Reading a minibinder interface on a bacterial phosphoribosyltransferase domain

This site posed a problem of mixed chemistry. Nonpolar side chains on the target's strands lay near charged residues and polar loops, so a binder had to cover greasy surface while offering partners to any polar groups it shielded from water. The target was a bacterial phosphoribosyltransferase domain-containing protein, and the binder was a helical miniprotein of 92 residues.

Target sequence: MHRKTYTLEIAGLRRELPIVDIAPGLSIASFVMLGDTRLVEAAADAISGHPDFPRNTVEYLVCPEAKAIPLTHALAVRLGLDYVVLRKNEKAYMRNHIIEPTKSITTEKEQHLVLDGPDKEKLAGKRVCIVDDVVSTGGSLRSIEALLEKIGCTVAAKAAVLLEDAGHDGSGLIYLDRLPVFRG

Starting binder: DLLREMRRLFPNVGEASEVADEAARRLRRSGGSGASRSSAMQELYVQFAVAMFRAVDDNDDLSPAERRRKRRRMRRALRQLYDLLSSNFDFQ

In silico complex, binder last:
């Protein structure tokens, strides 16, 4: 209770993130990019200019819905690439799609990563970069990688704005800063 | 056994099964030290709680009512997990 916000300085911007209690003795900082045009643009500049980003070997960007979409679009513009969005549920309009099952421990509904058939055809055999806004435990990244391996993609890069200190050690990930988890 | 109780708190197979398997791995790596085991389980609790919260938070298809219900269920399960681990290990 001594701290109500966490000050994030990232990509030349400053943002105050609300601190949210999530479990006994445990809080996190809530990071939201949706609607924050300046932050999305600044993060895309920083990721596309990151020295480890493999500019000449990526053919498509791939991101999960919905929070990572504006960042992925902004990054795609800078790289001259198209991108594909993975859905979390099967949609009635989809045909010849592939589903990667992911069960959430907190939900009665099964959640999935779903790639529509036309997007599957675009990505088959391609070199891709996975984009997300925050990586925490790495479970989402592993699920996306598993789906992409099934269609023969090579994951040439993985990028996020923040790495949350919740299990993933940052190996093989391009990120701009860390996000703490608060104890007490 | 402790791992069996952890699985009972979270009956779904996916991420809950992965977390229980990770708990077993960390206990084996910690050796005989009570302090090392307590530290490993405290870290696991943190990682598991964040994963659960993010799973609900990232599900954009939930209605406000569904999200509130899932958060209440999640908080109950995490309280029970905390009580289970803190009764078997010395938590900070």
């Amino acid at each position: 209770m001594h701290r109500k916000t966490y000050t994030l300085e990232i990509a030349g911007l400053r943002r105050e993130l609300p601190i949210v209690d999530i479990a006994p003795g445990l809080s996190i900082a809530s990071f939201v990019m949706l609607g924050d045009t300046r932050l999305v643009e600044a993060a895309a500049d920083a990721i596309s200019g990151h020295p480890d980003f493999p500019r000449n070997t990526v053919e498509y960007l791939v991101c999960p819905e919905a929070k990572a979409i504006p960042l992925t679009h902004a990054l795609a513009v800078r790289l001259g690439l198209d991108y594909v969005v993975l859905r979390k549920n099967e949609k009635a309009y989809m045909r010849n799609h592939i589903i990667e099952p992911t069960k959430s421990i907190t939900t009665e509904k099964e959640q999935h990563l779903v790639l529509d058939g036309p997007d599957k055809e675009k990505l088959a055999g391609k070199r891709v970069c996975i984009v997300d806004d925050v990586v925490s435990t790495g479970g989402s990244l592993r699920s996306i990688e598993a789906l992409l391996e099934k269609i023969g993609c090579t994951v040439a890069a993985k990028a996020a704005v923040l790495l949350e200190d919740a299990g993933h050690d940052g190996s093989g990930l391009i990120y701009l800063d860390r996000l703490p988890v608060f104890r007490g | 056994d402790l791992l069996r109780e952890m699985r009972r708190l979270f009956p779904n197979v996916g991420e809950a099964s992965e977390v229980a398997d990770e708990a077993a791995r960390r206990l084996r790596r910690s050796g005989g030290s009570g302090a090392s085991r307590s530290s490993a389980m405290q870290e696991l609790y943190v990682q598991f709680a964040v994963a659960m919260f993010r799973a609900v938070d990232d599900n954009d298809d939930l209605s406000p009512a569904e999200r509130r219900r899932k958060r209440r269920r999640m908080r109950r399960a995490l309280r029970q997990l905390y009580d289970l681990l803190s009764s078997n290990f010395d938590f900070q």

All structures were computed, and every statement about binding is a prediction from a modeled interface, not a measurement.

In the starting design, the first to serve as the current lead, the binder's third helix made most of the contacts, reaching both the target's strands and its loop around Ile105. The fourth helix lay beside target residues Asp21 to Pro24. Changes below always refer to the binder.

The first design changed Tyr45 to Trp and Arg54 to Met, and it underperformed the current lead in silico. Tyr45 had hydrogen bonded to the backbone of target Pro24, whereas Trp only rested against Ala23 and Pro24. Arg54 had formed a salt bridge with target Glu164, which neutral Met could not replace as it grazed Ile28. Either lost polar interaction could have been responsible.

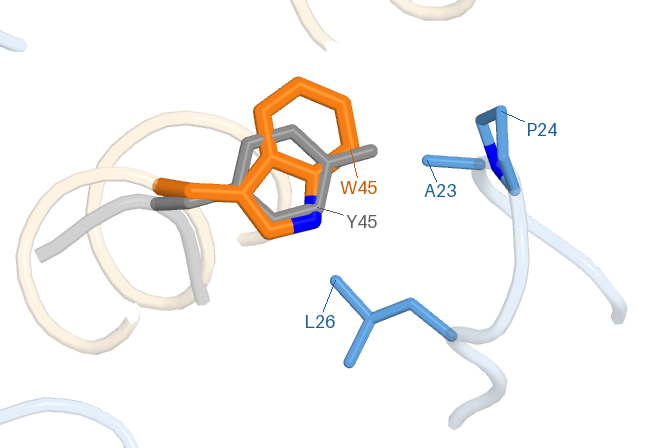
Tyr45 to Trp beside target Ala23, Pro24 and Leu26, with the old side chain gray, the new one orange and target residues blue, as in all close-ups. Dashes in these pictures mark polar contacts in a single prediction; the text follows the consensus of the predictions, so the two can differ.

With Leu78 changed to Met and Arg79 to Glu in the fourth helix, predicted affinity was higher. Both positions kept their target partners, Ala23 and Pro24 respectively, so the local contacts did not explain the gain. Elsewhere, binder Tyr45 picked up target Leu26, Phe53 reached Val20 and Glu18 met Ile105, while some other contacts lapsed. Both changes were carried forward in the new lead.

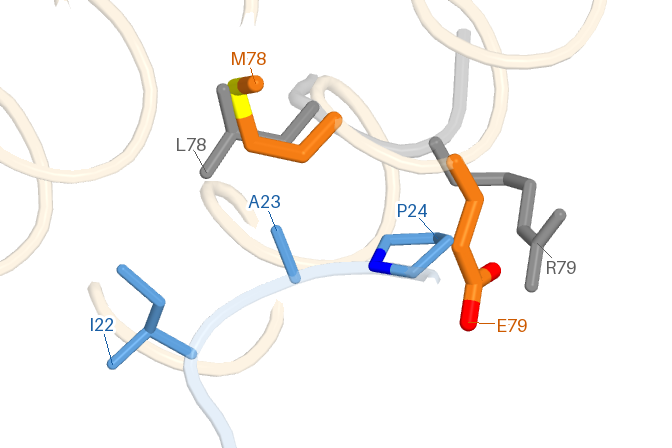
Leu78 to Met and Arg79 to Glu near target Ile22, Ala23 and Pro24.

Changing Val46 to Ile and Asn59 to Asp left predicted affinity about the same. In the third helix, Ile46 held on to target Leu26 and exchanged Val181 for Arg183. Loop position 59 had only brushed target Gln111, and Asp remained similarly peripheral. The extra methylene and the new charge apparently found little to do, and neither was kept.

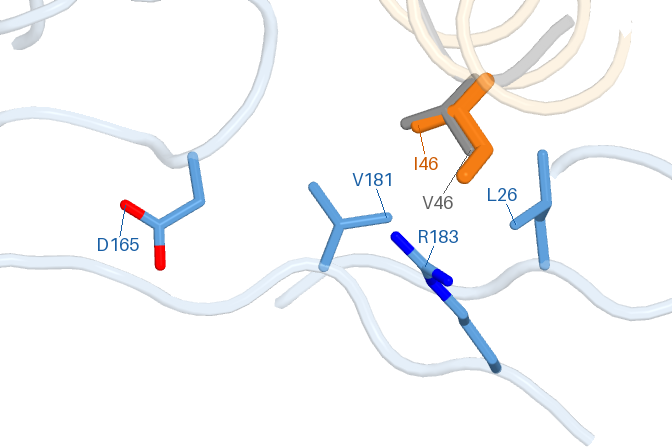
Val46 to Ile among target Leu26, Asp165, Val181 and Arg183.

The next design changed Phe48 to Leu and Asp58 to Asn, both in the third helix, and outperformed the current lead in silico. Phe48 had leaned on target Ile105, while the smaller Leu settled against Thr106. Asn58 replaced a salt bridge to target Lys67 with a hydrogen bond and kept the backbone hydrogen bond to Lys88. Binder Arg54 also gained a hydrogen bond to the backbone of target Ala29.

Leu may have fitted the loop better, or a neutral amide may have been cheaper to bury beside Asp57, which already paired with target Lys67. The two effects could not be separated, and both changes passed into the current lead.

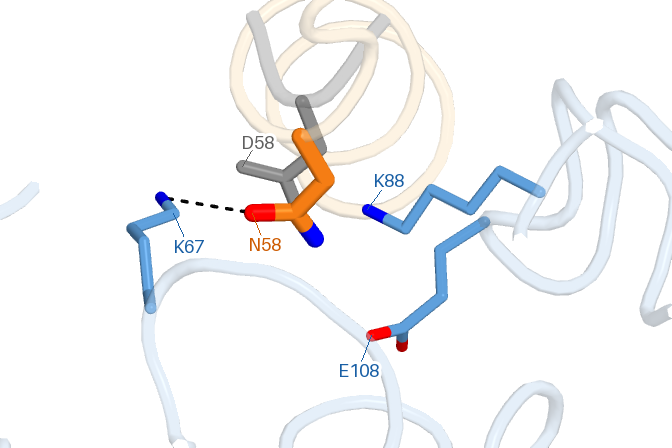
Asp58 to Asn with target Lys67, Lys88 and Glu108.

Pro11 to Ala with Glu15 to Gly gave essentially unchanged predicted affinity. Loop position 11 had no lasting contact in either form. Glu15, in the second helix, had lain against target Ile105, which Gly only skimmed, and binder Glu18 lost its hydrogen bond to that residue's backbone. These contacts seemed dispensable, and the current lead stood.

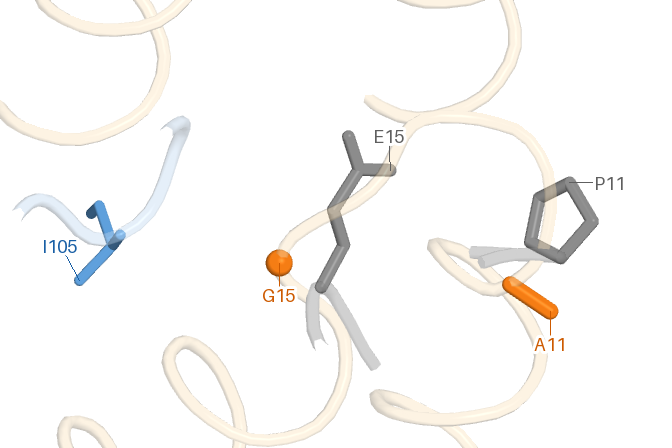
Glu15 to Gly and Pro11 to Ala, shown with target Ile105.

A design pairing Pro11 to Ala with Phe53 to Tyr matched the current lead in silico and was not adopted. Ala11 again stayed clear of the target. At position 53 in the third helix, Tyr covered target Val20, Ile22 and Ile28 just as Phe had. The ring seemed to be what this nonpolar patch used, with the hydroxyl merely tolerated.

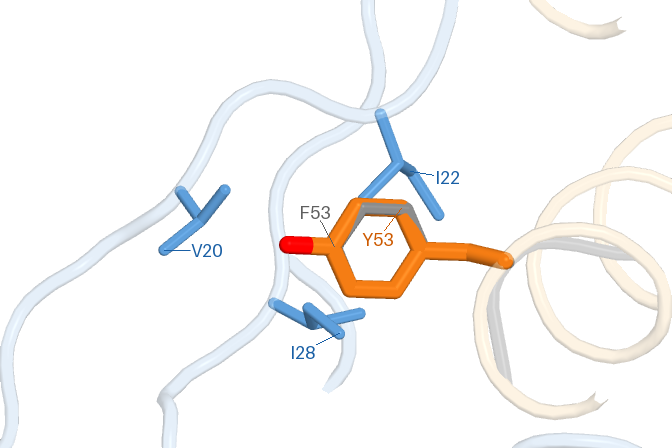
Phe53 to Tyr against target Val20, Ile22 and Ile28.

When Glu18 to Ala accompanied Phe53 to Tyr, predicted affinity again held about level. Glu18, in the second helix, had hydrogen bonded to target Ser104, Thr106 and the backbone of Ile105, whereas Ala simply touched Ile105. Tyr53 kept the ring's usual contacts. The lost bonds may have been worth little because water could replace them. The current lead was retained.

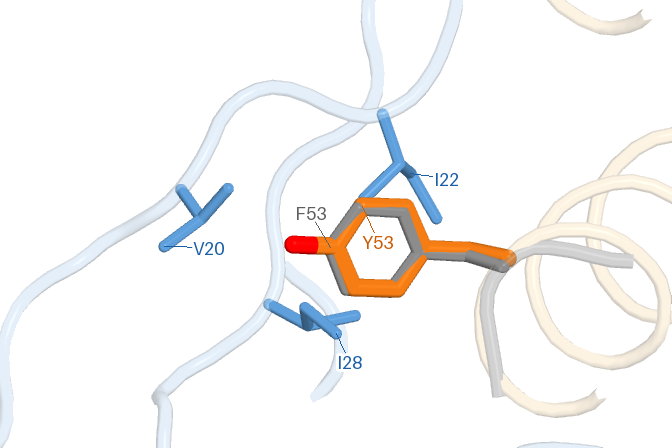
Phe53 to Tyr, from the design with Ala18, beside target Val20, Ile22 and Ile28.

Changing Leu48 to Asn and Met52 to Glu made predicted affinity far lower. Leu48 had sat against target Thr106, and Met52, a helical turn away, had lightly touched Ile105. The altered binder could not be placed reliably, so its contacts were unknown. An amide and a charge plausibly spoiled a nonpolar face that met this loop, although the blame could not be divided.

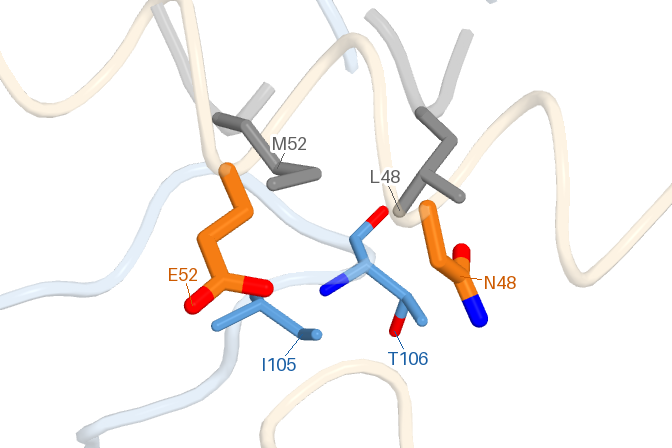
Leu48 to Asn and Met52 to Glu, laid onto the earlier design's pose near target Ile105 and Thr106.

The design carrying Tyr45 to Gln and Arg75 to His underperformed in silico. Gln45 gave up tyrosine's hydrogen bond to the target Pro24 backbone and made only glancing contact with Ala23 and Leu26. In the fourth helix, Arg75 had paired with target Asp21 and touched Ala23, while the shorter, largely neutral His lay against Ile22. Both replacements of Tyr45 had thus lost the same bond and fared worse, suggestive evidence even though each came with another change.

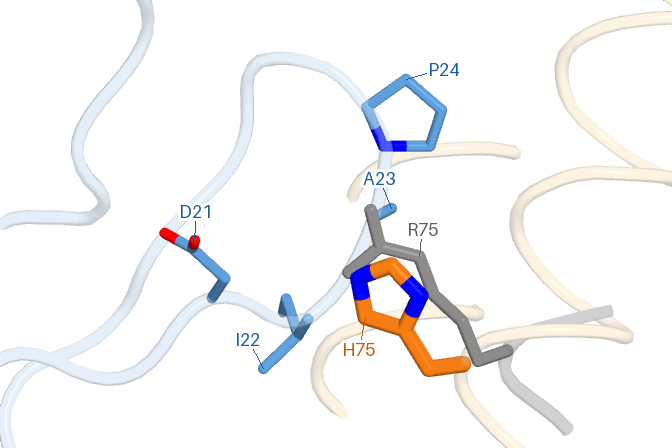
Arg75 to His along target Asp21, Ile22, Ala23 and Pro24.

Predicted affinity was much lower after Leu48 was changed to Lys and Phe53 to Gly. Lys48 left target Thr106 and scarcely met Ile105. Gly53 lost Val20 and retained only faint contact with Ile22 and Ile28, which binder Val50 now reached. Removing the ring probably left the patch poorly covered, and glycine can also weaken a helix, but the charge at position 48 may have contributed too.

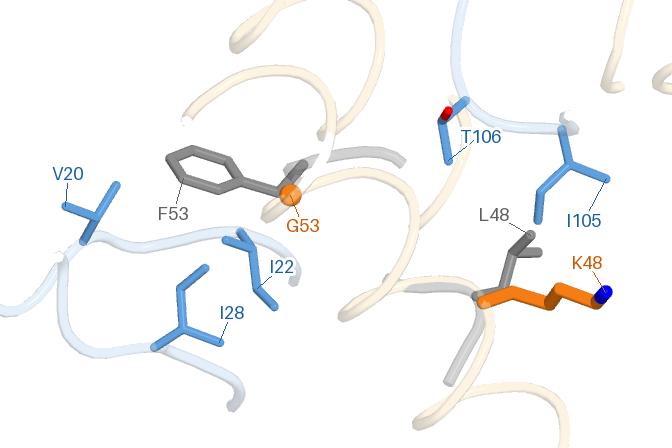
Phe53 to Gly and Leu48 to Lys with target Val20, Ile22, Ile28, Ile105 and Thr106.

Glu22 to Ser together with Glu79 to Asp performed on a par with the current lead in silico. Ser22, in the second helix, lost a marginal contact with target Thr106, and Asp79 rested on Pro24 as Glu had. Neither position appeared to need glutamate's length, and the changes were set aside.

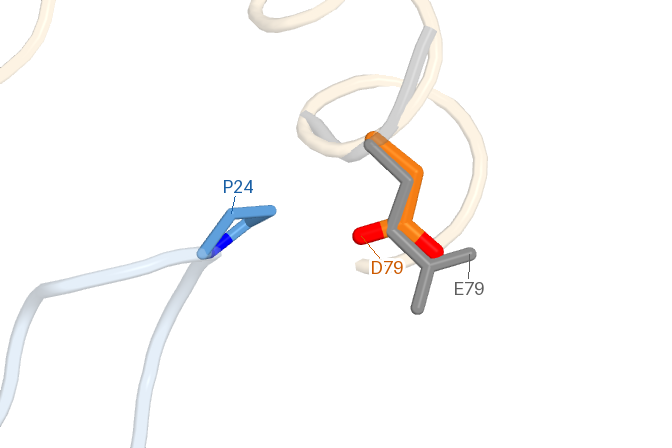
Glu79 to Asp next to target Pro24.

Changing Glu43 to Gln and Phe53 to Tyr made no clear difference to predicted affinity, so the current lead remained. Glu43, early in the third helix, had paired with target Arg183 in the starting design but no longer made steady contact, and neither did Gln. Tyr53 covered the same patch as before. Binder Arg75 lost its salt bridge to target Asp21, hinting that this pair was not essential.

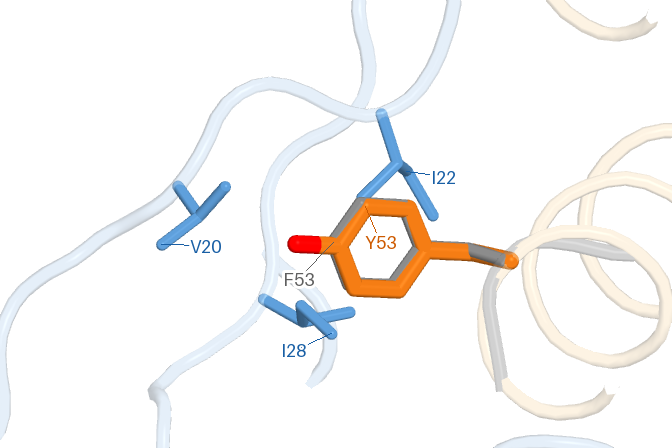
Phe53 to Tyr, from the design with Gln43, over target Val20, Ile22 and Ile28.

For Val50 to Leu with Phe53 to Val, predicted affinity was lower. Leu50, in the third helix, kept target Ala166 but traded Val181 for Ile22. Val53 reached only Ile22, leaving Val20 and Ile28 behind. A larger neighbor apparently could not make up for the missing ring, a reading consistent with both the tolerated Tyr and the poor showing of the Gly design.

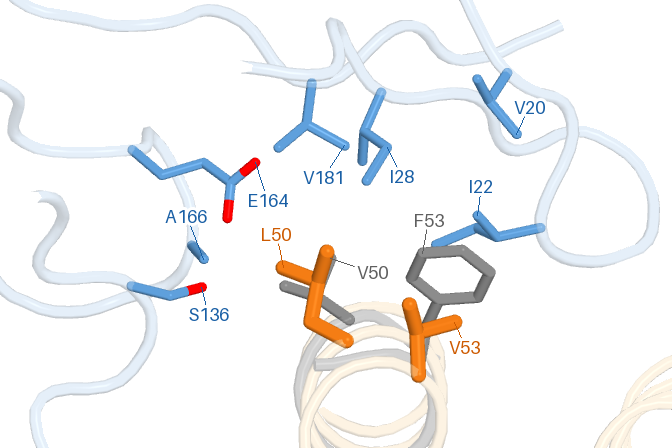
Val50 to Leu and Phe53 to Val amid target Val20, Ile22, Ile28, Ser136, Glu164, Ala166 and Val181.

A design with Glu15 changed to Gln and Glu18 to Asp was about even with the current lead in silico and was not kept. Gln15 let go of target Ile105, and the shorter Asp18 lost the hydrogen bonds to Ser104, Ile105 and Thr106. Binder Glu22 now touched Ile105. Once more, the second helix's contacts appeared to contribute little.

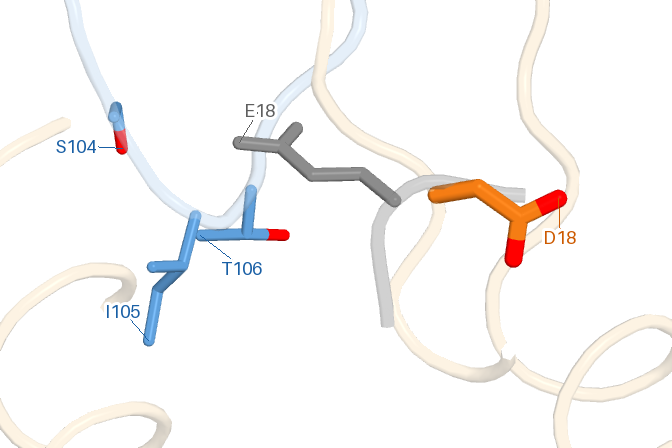
Glu18 to Asp near target Ser104, Ile105 and Thr106.

Ala49 to Trp with Ala55 to Lys, both in the third helix, underperformed by a wide margin in silico. Ala49 had sat against target Ile22. Trp reached Ala23 and Leu26 as well, but the binder shifted and its Tyr45 lost both Pro24 and Leu26. Ala55 had nestled against target Glu108 and Glu110, yet Lys made no stable contact despite its complementary charge. One or both side chains were probably too large for the original fit.

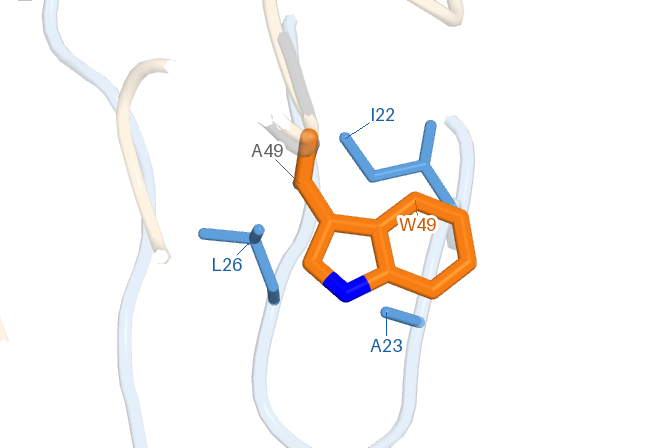
Ala49 to Trp beside target Ile22, Ala23 and Leu26.

Changing Ala49 to Gly and Met78 to Leu left predicted affinity roughly where it was. Gly49 only grazed target Ile22 and Leu26, while Leu78 met Ala23 as Met had. Position 49 thus seemed to accept a smaller residue, and restoring the original Leu78 carried no evident cost in this pairing. The current lead was kept.

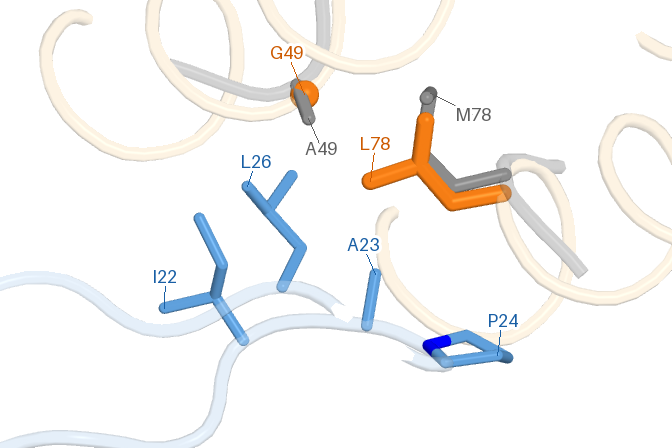
Met78 to Leu and Ala49 to Gly with target Ile22, Ala23, Pro24 and Leu26.

The best design overall was the fourth, which carried Phe48 to Leu, Asp58 to Asn, Leu78 to Met and Arg79 to Glu. Its predicted affinity was higher than that of the starting binder, and its interface was modeled with confidence.

Final binder: DLLREMRRLFPNVGEASEVADEAARRLRRSGGSGASRSSAMQELYVQLAVAMFRAVDNNDDLSPAERRRKRRRMRRAMEQLYDLLSSNFDFQ

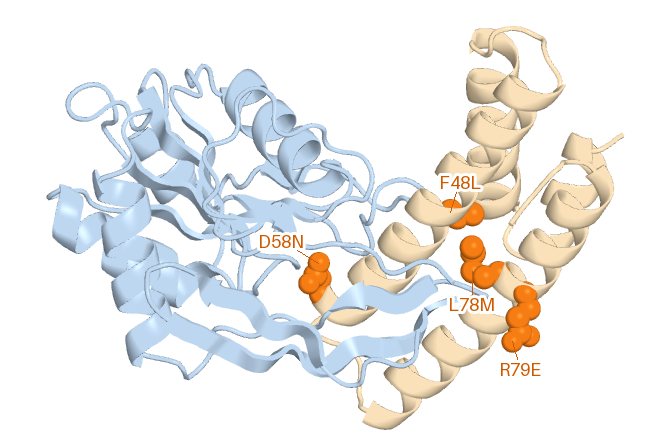
The whole final complex, with the target pale blue, the binder pale orange and side chains that differ from the start as orange spheres.

Although changes came in pairs and individual roles remained inferences, the predictions favored an interface carried by the binder's third helix. They favored an aromatic ring at binder position 53, Phe or Tyr, over target Val20, Ile22 and Ile28, and a nonpolar face of Leu48 and Met52 toward target Thr106 and Ile105. Small residues at 49 and 55 appeared to let the helix sit close. The preferred polar contacts joined binder Tyr45 to the target Pro24 backbone, Arg54 to Glu164 and the Ala29 backbone, and Asp57 and Asn58 to Lys67. Binder positions 11, 15, 18, 22 and 43 looked permissive, as did conservative swaps at 46, 59, 78 and 79. The predictions argued against shrinking the ring at 53, placing polar or charged groups at 48 and 52, adding bulk at 49 and 55, or giving up the hydrogen bonding of Tyr45 and Arg54.